Edits to an antibody Fv directed at a Bradyrhizobium response regulator

The binder covered a largely helical surface of the target, where acidic side chains lay among small hydrophobic patches, beside a short loop rich in serine and threonine. The target was a response regulator from Bradyrhizobium, possibly a single domain of that protein. All structures and binding outcomes described here were computed, and none was measured.

Target sequence: MAHTLNIISVVCDDQSVREPLMDMIIAAGCVAELFRSADEFLSSKSDIRTSCLIADMQLTSASGLDLYEQLIASGKTIPTILLVAGPDDDNRARALQAGVSQVLRKPFDKGELLACIKSTFKDRKTIRGRP

Starting Fv: VH: EVQLVESGGGLMRPGGSLKLSCAASGFTFSVYRMSWVRQTPEKRLEWVAYISALGSTTYYADTEKGRFTISRDNAKNTLYLQLSSLKIEDTAMYYCVREVLAKRVLDYWGQGTSVTVSS VL: DIKMTQSPSSMYASLGERVTFTCKASQDIESYLSWFQQRPGKSPKTLIYRASTLMDGVPSRFSGSGSGQDYSLTISSLEYEDMGVYFCLQAYKAPLTFGGGTKLELK

Folding the sequences together gives this model.
Amino acid sequence: MAHTLNIISVVCDDQSVREPLMDMIIAAGCVAELFRSADEFLSSKSDIRTSCLIADMQLTSASGLDLYEQLIASGKTIPTILLVAGPDDDNRARALQAGVSQVLRKPFDKGELLACIKSTFKDRKTIRGRP
Amino acid sequence: EVQLVESGGGLMRPGGSLKLSCAASGFTFSVYRMSWVRQTPEKRLEWVAYISALGSTTYYADTEKGRFTISRDNAKNTLYLQLSSLKIEDTAMYYCVREVLAKRVLDYWGQGTSVTVSS
Amino acid sequence: DIKMTQSPSSMYASLGERVTFTCKASQDIESYLSWFQQRPGKSPKTLIYRASTLMDGVPSRFSGSGSGQDYSLTISSLEYEDMGVYFCLQAYKAPLTFGGGTKLELK
Repeated sequence: MAHTLNIISVVCDDQSVREPLMDMIIAAGCVAELFRSADEFLSSKSDIRTSCLIADMQLTSASGLDLYEQLIASGKTIPTILLVAGPDDDNRARALQAGVSQVLRKPFDKGELLACIKSTFKDRKTIRGRP
Repeated sequence: EVQLVESGGGLMRPGGSLKLSCAASGFTFSVYRMSWVRQTPEKRLEWVAYISALGSTTYYADTEKGRFTISRDNAKNTLYLQLSSLKIEDTAMYYCVREVLAKRVLDYWGQGTSVTVSS
Repeated sequence: DIKMTQSPSSMYASLGERVTFTCKASQDIESYLSWFQQRPGKSPKTLIYRASTLMDGVPSRFSGSGSGQDYSLTISSLEYEDMGVYFCLQAYKAPLTFGGGTKLELK
């Protein structure tokens, strides 16, 4: 079976969130790349090859929205899912207005994550294979 | 050449307000996170606030929360700091500082603008 | 907040001497440490980031080292223009915090 390699990058400094995300992404047939921080992701070459970015809203020295804005300002339009804690309608609204593809509340289950990823990939037209 | 030129400082009484400006040139302003850092008369450096590249996110030091507002106008290549409810301890040289998020570094500093608060 | 402690607060050295400044963080900052030089009457200038990486244009006589909580800046052979105050900064976690500085004076 021929697949387009879909790399999903995860930026999260919390291992208890980062590792389950990796497992869910791998189970969905994607490649997971893990980063502990915004600067680790930004200094890597992965930003060029990332099909979807999943970033925590709260990072140690930045926010996930700060990271997203850095990418947009640099001309890198990566579909992005932001993870937020609890009910935070203001942060959700701000992120969506800034152009983030999806906002997902923690905690979430595998089905919620897969739905967000699939929705994000609909915005990317190219999926090799039969519809 | 990277240039950051601060202005708007002055002498103030406690309780007053002041708006600082920083004109940026020689680089693409809109792709950088920007900070204000101040230096007290005792020469201590204190980080004040940052604002994300497109302005959606701000972060303030605890002692300045609620009194100061950082903002930017990317069309004018200008960073701002609104100081309100000024206190004597806000007396400092205020620096506009560029940050490279990928390196976690404050890589370029302006020359500063002086704010003095006295009765 | 992460406290940054620099020592000594001042020091005297002669031209050509090897000089070392120290900076201690109150917790592990994972080498997210920068060094700044402030010459008399000037704004700060960044010398080193990520503990050991020199900024472009900084002379090779400057070097940084350390990890965890303990960091140092070394000038291998002191030159006249190296006089001023040296500050460290942790960029591991906001709020960003500076050390109190070390003033370097000629003997």

Binder residues are marked VH or VL and numbered sequentially along each chain, not by an antibody scheme. Residues without a chain label belong to the target. The starting Fv served as the first running best.

Trial 1. Three VH edits, S to N at position 30 (CDR-H1), Y to H at position 50 and G to D at position 55 (both CDR-H2), were together predicted to weaken binding. The pose shifted. VH N30 gained a backbone hydrogen bond with R94, but VH H50 made no lasting contact, and VH D55 lost the glycine's backbone hydrogen bond to E69. Packing on D66 and Q70 also diminished. An aspartate near the acidic E69 may have been repelled, although no edit could be blamed individually.

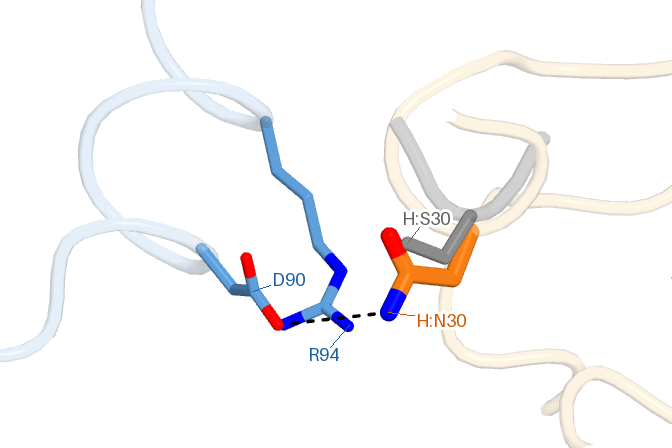
S to N at VH position 30 with target D90 and R94, the old binder laid onto the new pose; the old side chain is gray, the new one orange and target residues blue. Each close-up shows one of several predicted models, with close polar atoms joined by dashes; some don't hold up in repeat predictions, and the text doesn't count them.

Trial 2. S to T at VH position 52, in CDR-H2, was disfavored by the calculation. Threonine packed against D66 and hydrogen-bonded to E69, as serine had. Nearby, however, VH S56 came off L65 and VH T57 lost its hydrogen bond to S63, while VH R104 gained one to the T60 backbone. The added methyl group may have crowded a closely fitted loop.

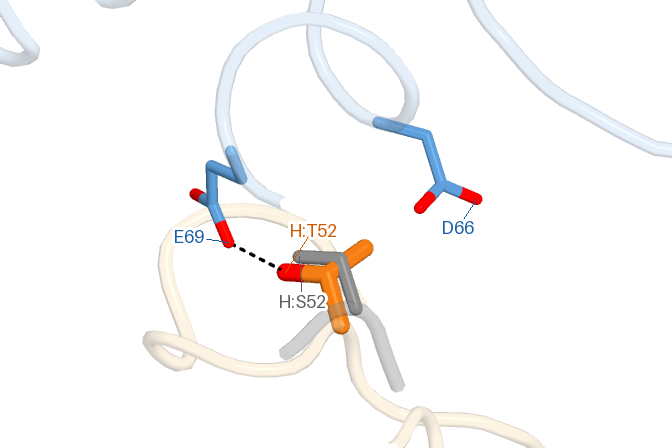
S to T at VH position 52, with target D66 and E69.

Trial 3. With R to A at VH position 33 (CDR-H1), G to N at VH position 55 and S to N at VH position 56 (both CDR-H2), the Fv was far less likely to bind, by the model. It could not be placed reliably on the target. Previously, VH R33 had formed a salt bridge with D66 and a hydrogen bond to the S61 backbone, while VH G55 and VH S56 had both held E69. Disturbing the partners of both acids at once was a plausible cause, but the edits were not separated.

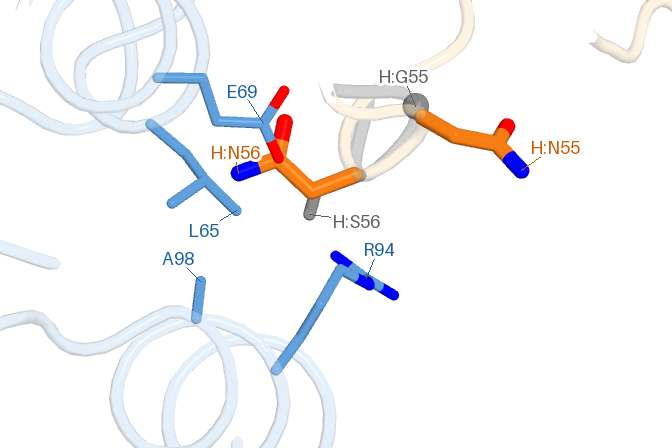
S to N at VH position 56 and G to N at VH position 55, the variant laid onto the earlier pose, with target L65, E69, R94 and A98.

Trial 4. Predicted affinity increased with V to K at VH position 31, in CDR-H1, and this variant became the running best. Lysine kept the backbone hydrogen bond to Q70 but gave up valine's packing on A73. VH T57 exchanged its hydrogen bond to S63 for packing on L65. Added positive charge might suit this acidic surface, but the lysine formed no salt bridge, and the contacts did not clearly explain the gain.

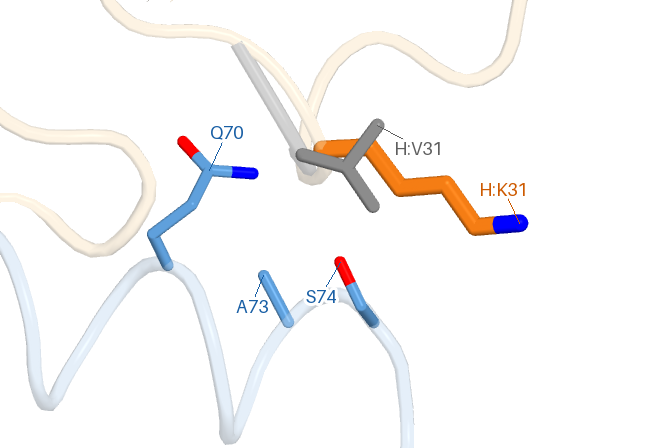
V to K at VH position 31, with target Q70, A73 and S74.

Trial 5. L to F at VH position 54, in CDR-H2, was predicted to be neutral and was not carried forward. Both side chains lay against E69, I72 and A73, and the backbone hydrogen bond to E69 persisted. A neighboring backbone bond to E69 passed from VH G55 to VH A53, and VH K31 settled against A73. This patch appeared to accept an aliphatic or aromatic group equally well.

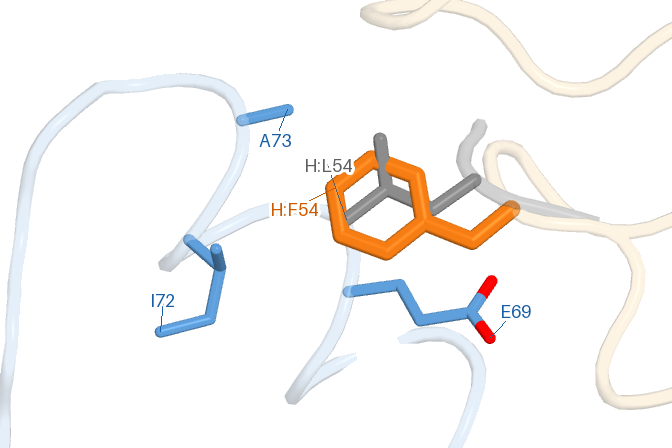
L to F at VH position 54, with target E69, I72 and A73.

Trial 6. Y to K at position 50, S to G at position 52 and G to K at position 55, all in CDR-H2 of VH, were jointly predicted to be deleterious. VH K50 hydrogen-bonded to the S61 backbone, which the tyrosine had only brushed, and VH T57 engaged D66. However, VH G52 lacked the serine's bond to E69 and its packing on D66, and VH K55 lost the backbone bond to E69. A looser hold on that glutamate may have outweighed the new contacts.

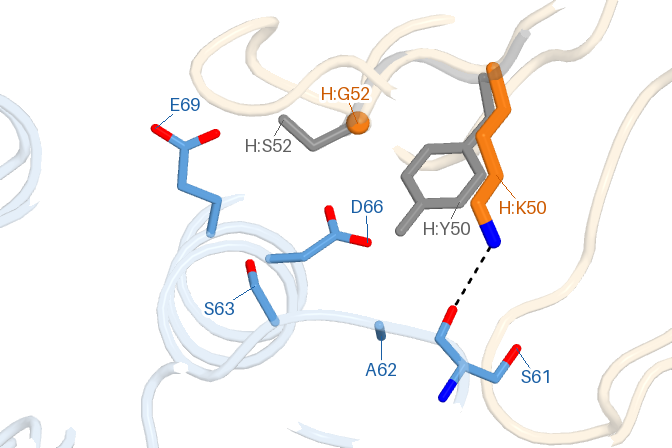
Y to K at VH position 50 and S to G at VH position 52, with target S61, A62, S63, D66 and E69.

Trial 7. R to H at VH position 104, in CDR-H3, was strongly disfavored by the calculation. Histidine still packed against D39 and S61 and hydrogen-bonded to both, but the arginine's salt bridge with D39 was gone. Packing on L65, Q70 and T60 was also lost elsewhere. New contacts, including a salt bridge from VL R50 to D39, did not compensate. Histidine is shorter and mostly uncharged at neutral pH, so the result suggested a need for arginine's reach and charge here.

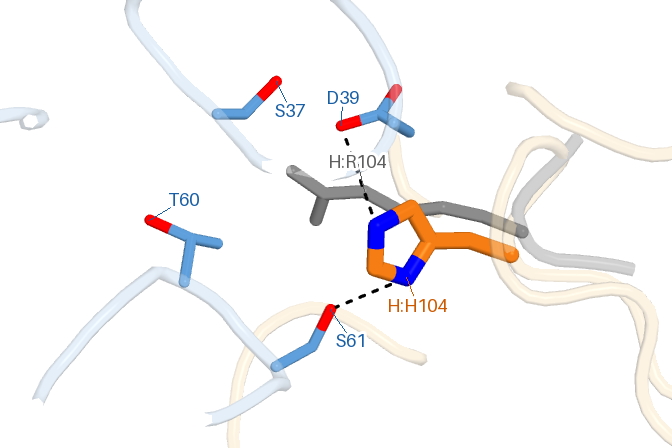
R to H at VH position 104, with target S37, D39, T60 and S61.

Trial 8. Predicted affinity was essentially unchanged by Y to G at VL position 92, in CDR-L3, and the tyrosine was retained. Its ring had rested on T60, which glycine only grazed. VL K93 also left T60, and VH R104 lost its hydrogen bond to S61. These contacts with the target loop therefore seemed to contribute little.

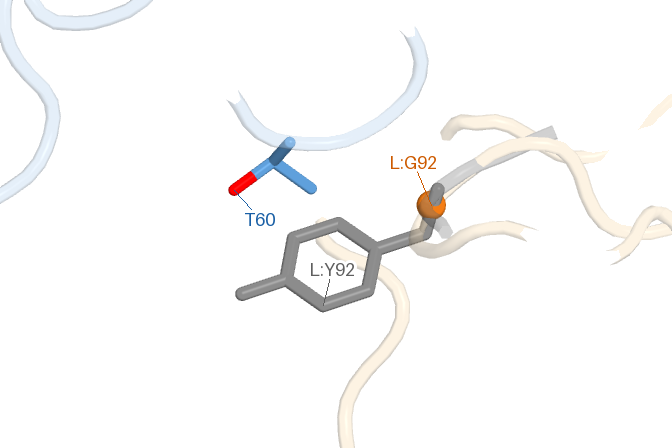
Y to G at VL position 92, with target T60.

Trial 9. K to R at VL position 93, also in CDR-L3, was neither favored nor disfavored by the calculation, leaving the running best in place. Arginine lay against T60 as lysine had, and nothing else changed. Neither formed a salt bridge, so two long, basic side chains were apparently interchangeable here.

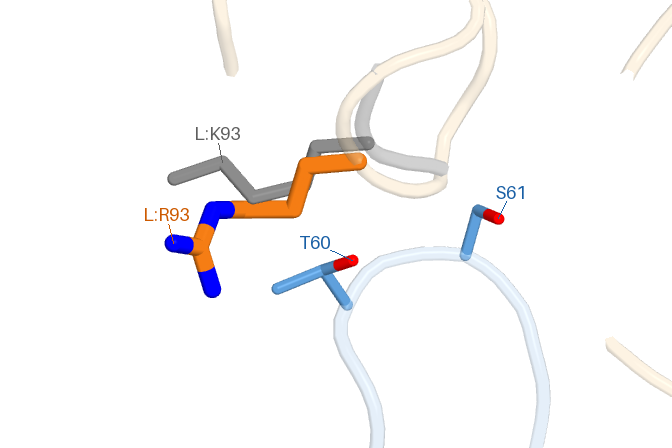
K to R at VL position 93, with target T60 and S61.

Trial 10. S to Y at VH position 56, in CDR-H2, was predicted to strengthen binding and was carried forward. Tyrosine gave up the serine's side-chain hydrogen bond to E69 but kept the backbone bond and the packing on L65 and E69. It also reached Q97 and A98 and gained a backbone hydrogen bond with R94. VH T57 left L65 and bonded to E69 through both backbone and side chain. The ring probably helped by covering helical surface beyond serine's reach, while its neighbor kept the glutamate satisfied.

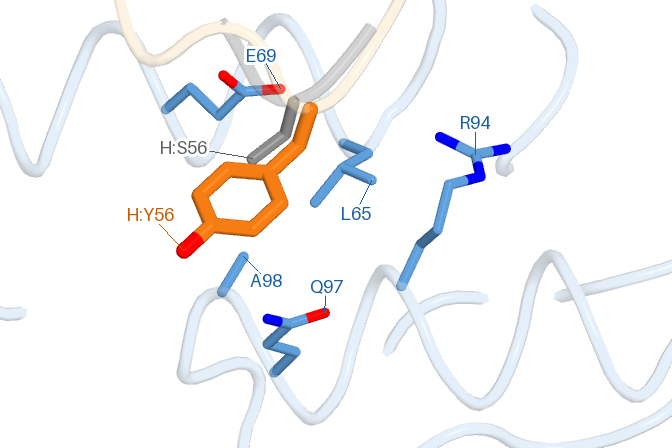
S to Y at VH position 56, with target L65, E69, R94, Q97 and A98.

Trial 11. S to F at VH position 52, in CDR-H2, was predicted to weaken binding greatly. No dependable pose emerged. The serine had sat against D66 with its hydroxyl bonded to E69, where a phenyl ring could offer no such bond and probably did not fit. Together with trial 2, this pointed to a tight, polar site.

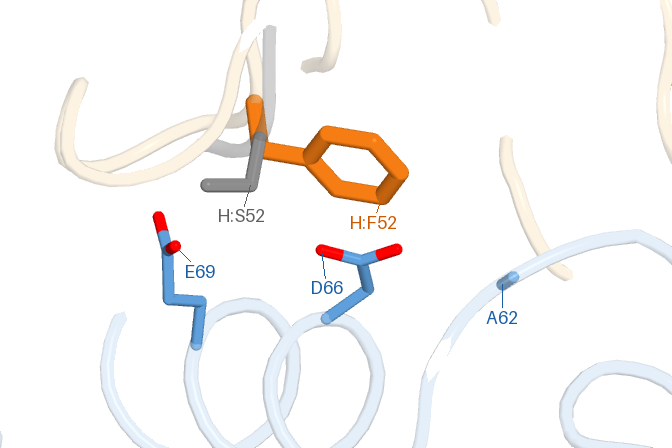
S to F at VH position 52, with target A62, D66 and E69.

Trial 12. With S to D at VH position 30, in CDR-H1, the Fv was about as likely to bind, by the model, and the edit was not kept. Both residues made only glancing contact with A73. The position seemed too peripheral for a negative charge to matter.

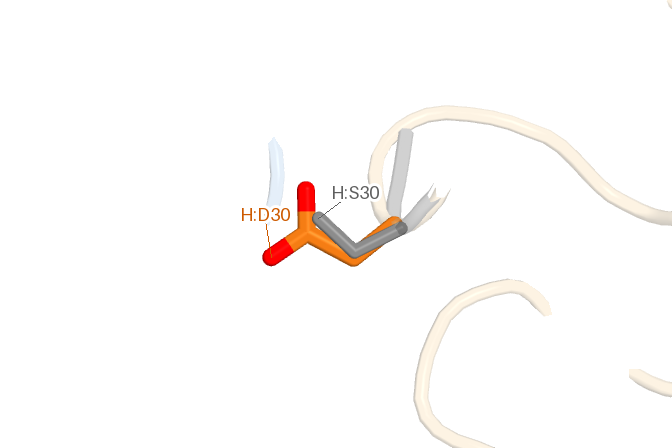
S to D at VH position 30, with no target residue close enough to be drawn.

Trial 13. K to Q at VH position 31 (CDR-H1), Y to K at VH position 50 and G to K at VH position 55 (both CDR-H2) were together predicted to be neutral, and none was adopted. The backbone hydrogen bonds from VH position 31 to Q70 and VH position 55 to E69 survived, and VH K50 merely skimmed S61. VH R33 packed against D66, and VH Y59 gained hydrogen bonds to D66 and the S63 backbone. The same two lysines had appeared in trial 6, which cast suspicion on the loss of VH S52 there, although the backgrounds differed.

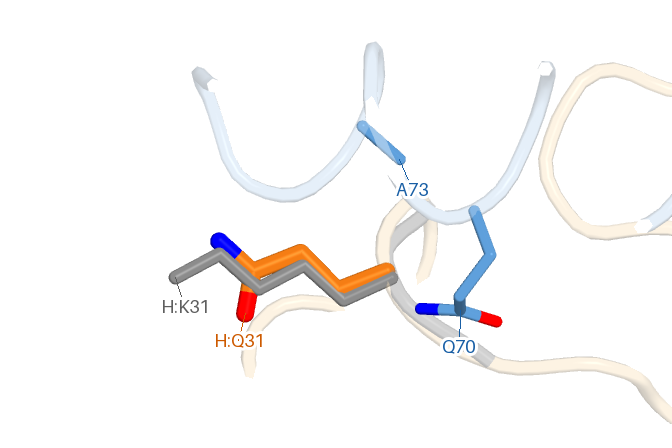
K to Q at VH position 31, with target Q70 and A73.

Trial 14. The combination of Y to R at VH position 50 (CDR-H2), E to G at VL position 30 (CDR-L1) and P to Q at VL position 95 (CDR-L3) was predicted to be beneficial and became the running best. None of the new residues touched the target consistently. The salt bridge from VL E30 to R36 was lost, as was the bond from VH R33 to the S61 backbone. VH Y59 packed against A62 and hydrogen-bonded to D66 and the S63 backbone, but those bonds had also formed in trial 13 without benefit. A more positive net charge or altered loop geometry may have helped; no single edit could be credited.

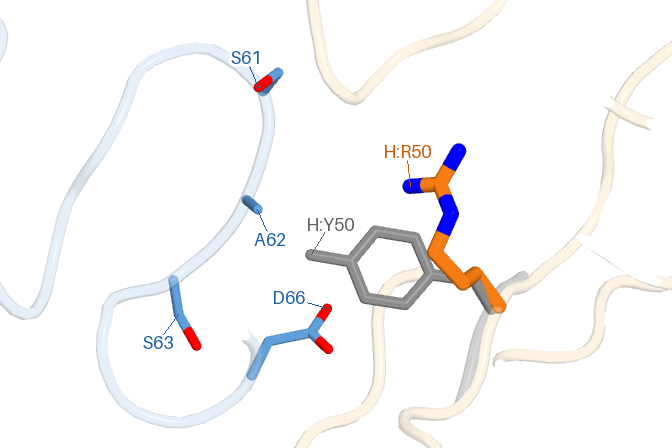
Y to R at VH position 50, with target S61, A62, S63 and D66.

Trial 15. R to A at VL position 50, in CDR-L2, left predicted affinity about the same, and the arginine was retained. Alanine removed a salt bridge with D39, and VH L101 lost its packing on A38. The contrast with trial 7 suggested that VH R104 was the important partner of D39 and that this second bridge was dispensable.

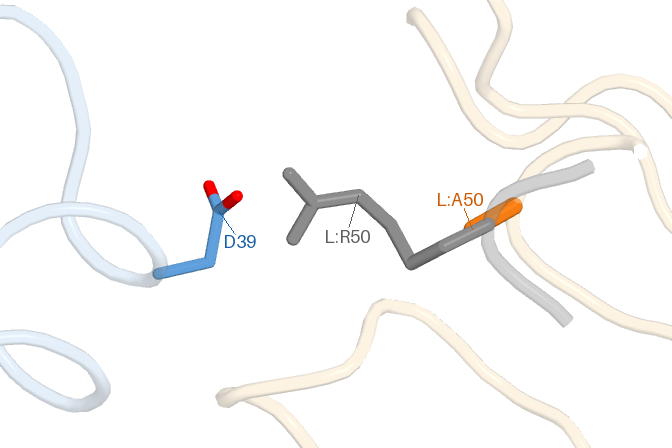
R to A at VL position 50, with target D39.

The best design overall came from trial 14. It carried V to K at position 31, Y to R at position 50 and S to Y at position 56 in VH, with E to G at position 30 and P to Q at position 95 in VL. Its interface was modelled with confidence, and it was far more likely to bind than the starting Fv, by the model.

Final Fv: VH: EVQLVESGGGLMRPGGSLKLSCAASGFTFSKYRMSWVRQTPEKRLEWVARISALGYTTYYADTEKGRFTISRDNAKNTLYLQLSSLKIEDTAMYYCVREVLAKRVLDYWGQGTSVTVSS VL: DIKMTQSPSSMYASLGERVTFTCKASQDIGSYLSWFQQRPGKSPKTLIYRASTLMDGVPSRFSGSGSGQDYSLTISSLEYEDMGVYFCLQAYKAQLTFGGGTKLELK

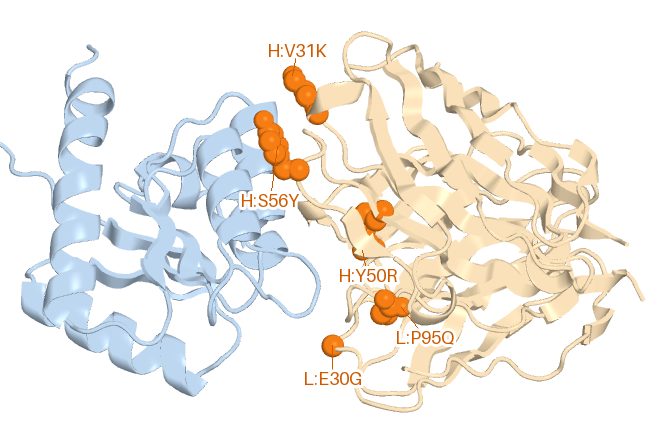
The whole final complex, with the target pale blue, the binder pale orange and side chains that differ from the start shown as orange spheres.

Overall, the predictions favored a binder that engaged the acids D39, D66 and E69, chiefly through VH. They favored arginine at VH position 104 for D39, a small serine at VH position 52 against D66 and E69, and tyrosine at VH position 56 extending from L65 to Q97 and A98. Lysine was preferred to valine at VH position 31. The final interface also kept VH R33 paired with D66, CDR-H2 backbone bonds to E69 and VH L101 against L42, although their individual contributions were not isolated. Leucine or phenylalanine served at VH position 54, and the substitutions tried at VL positions 50, 92 and 93 mattered little. The calculations argued against enlarging VH S52, replacing VH R104 with histidine, and combining edits that stripped D66 and E69 of their partners.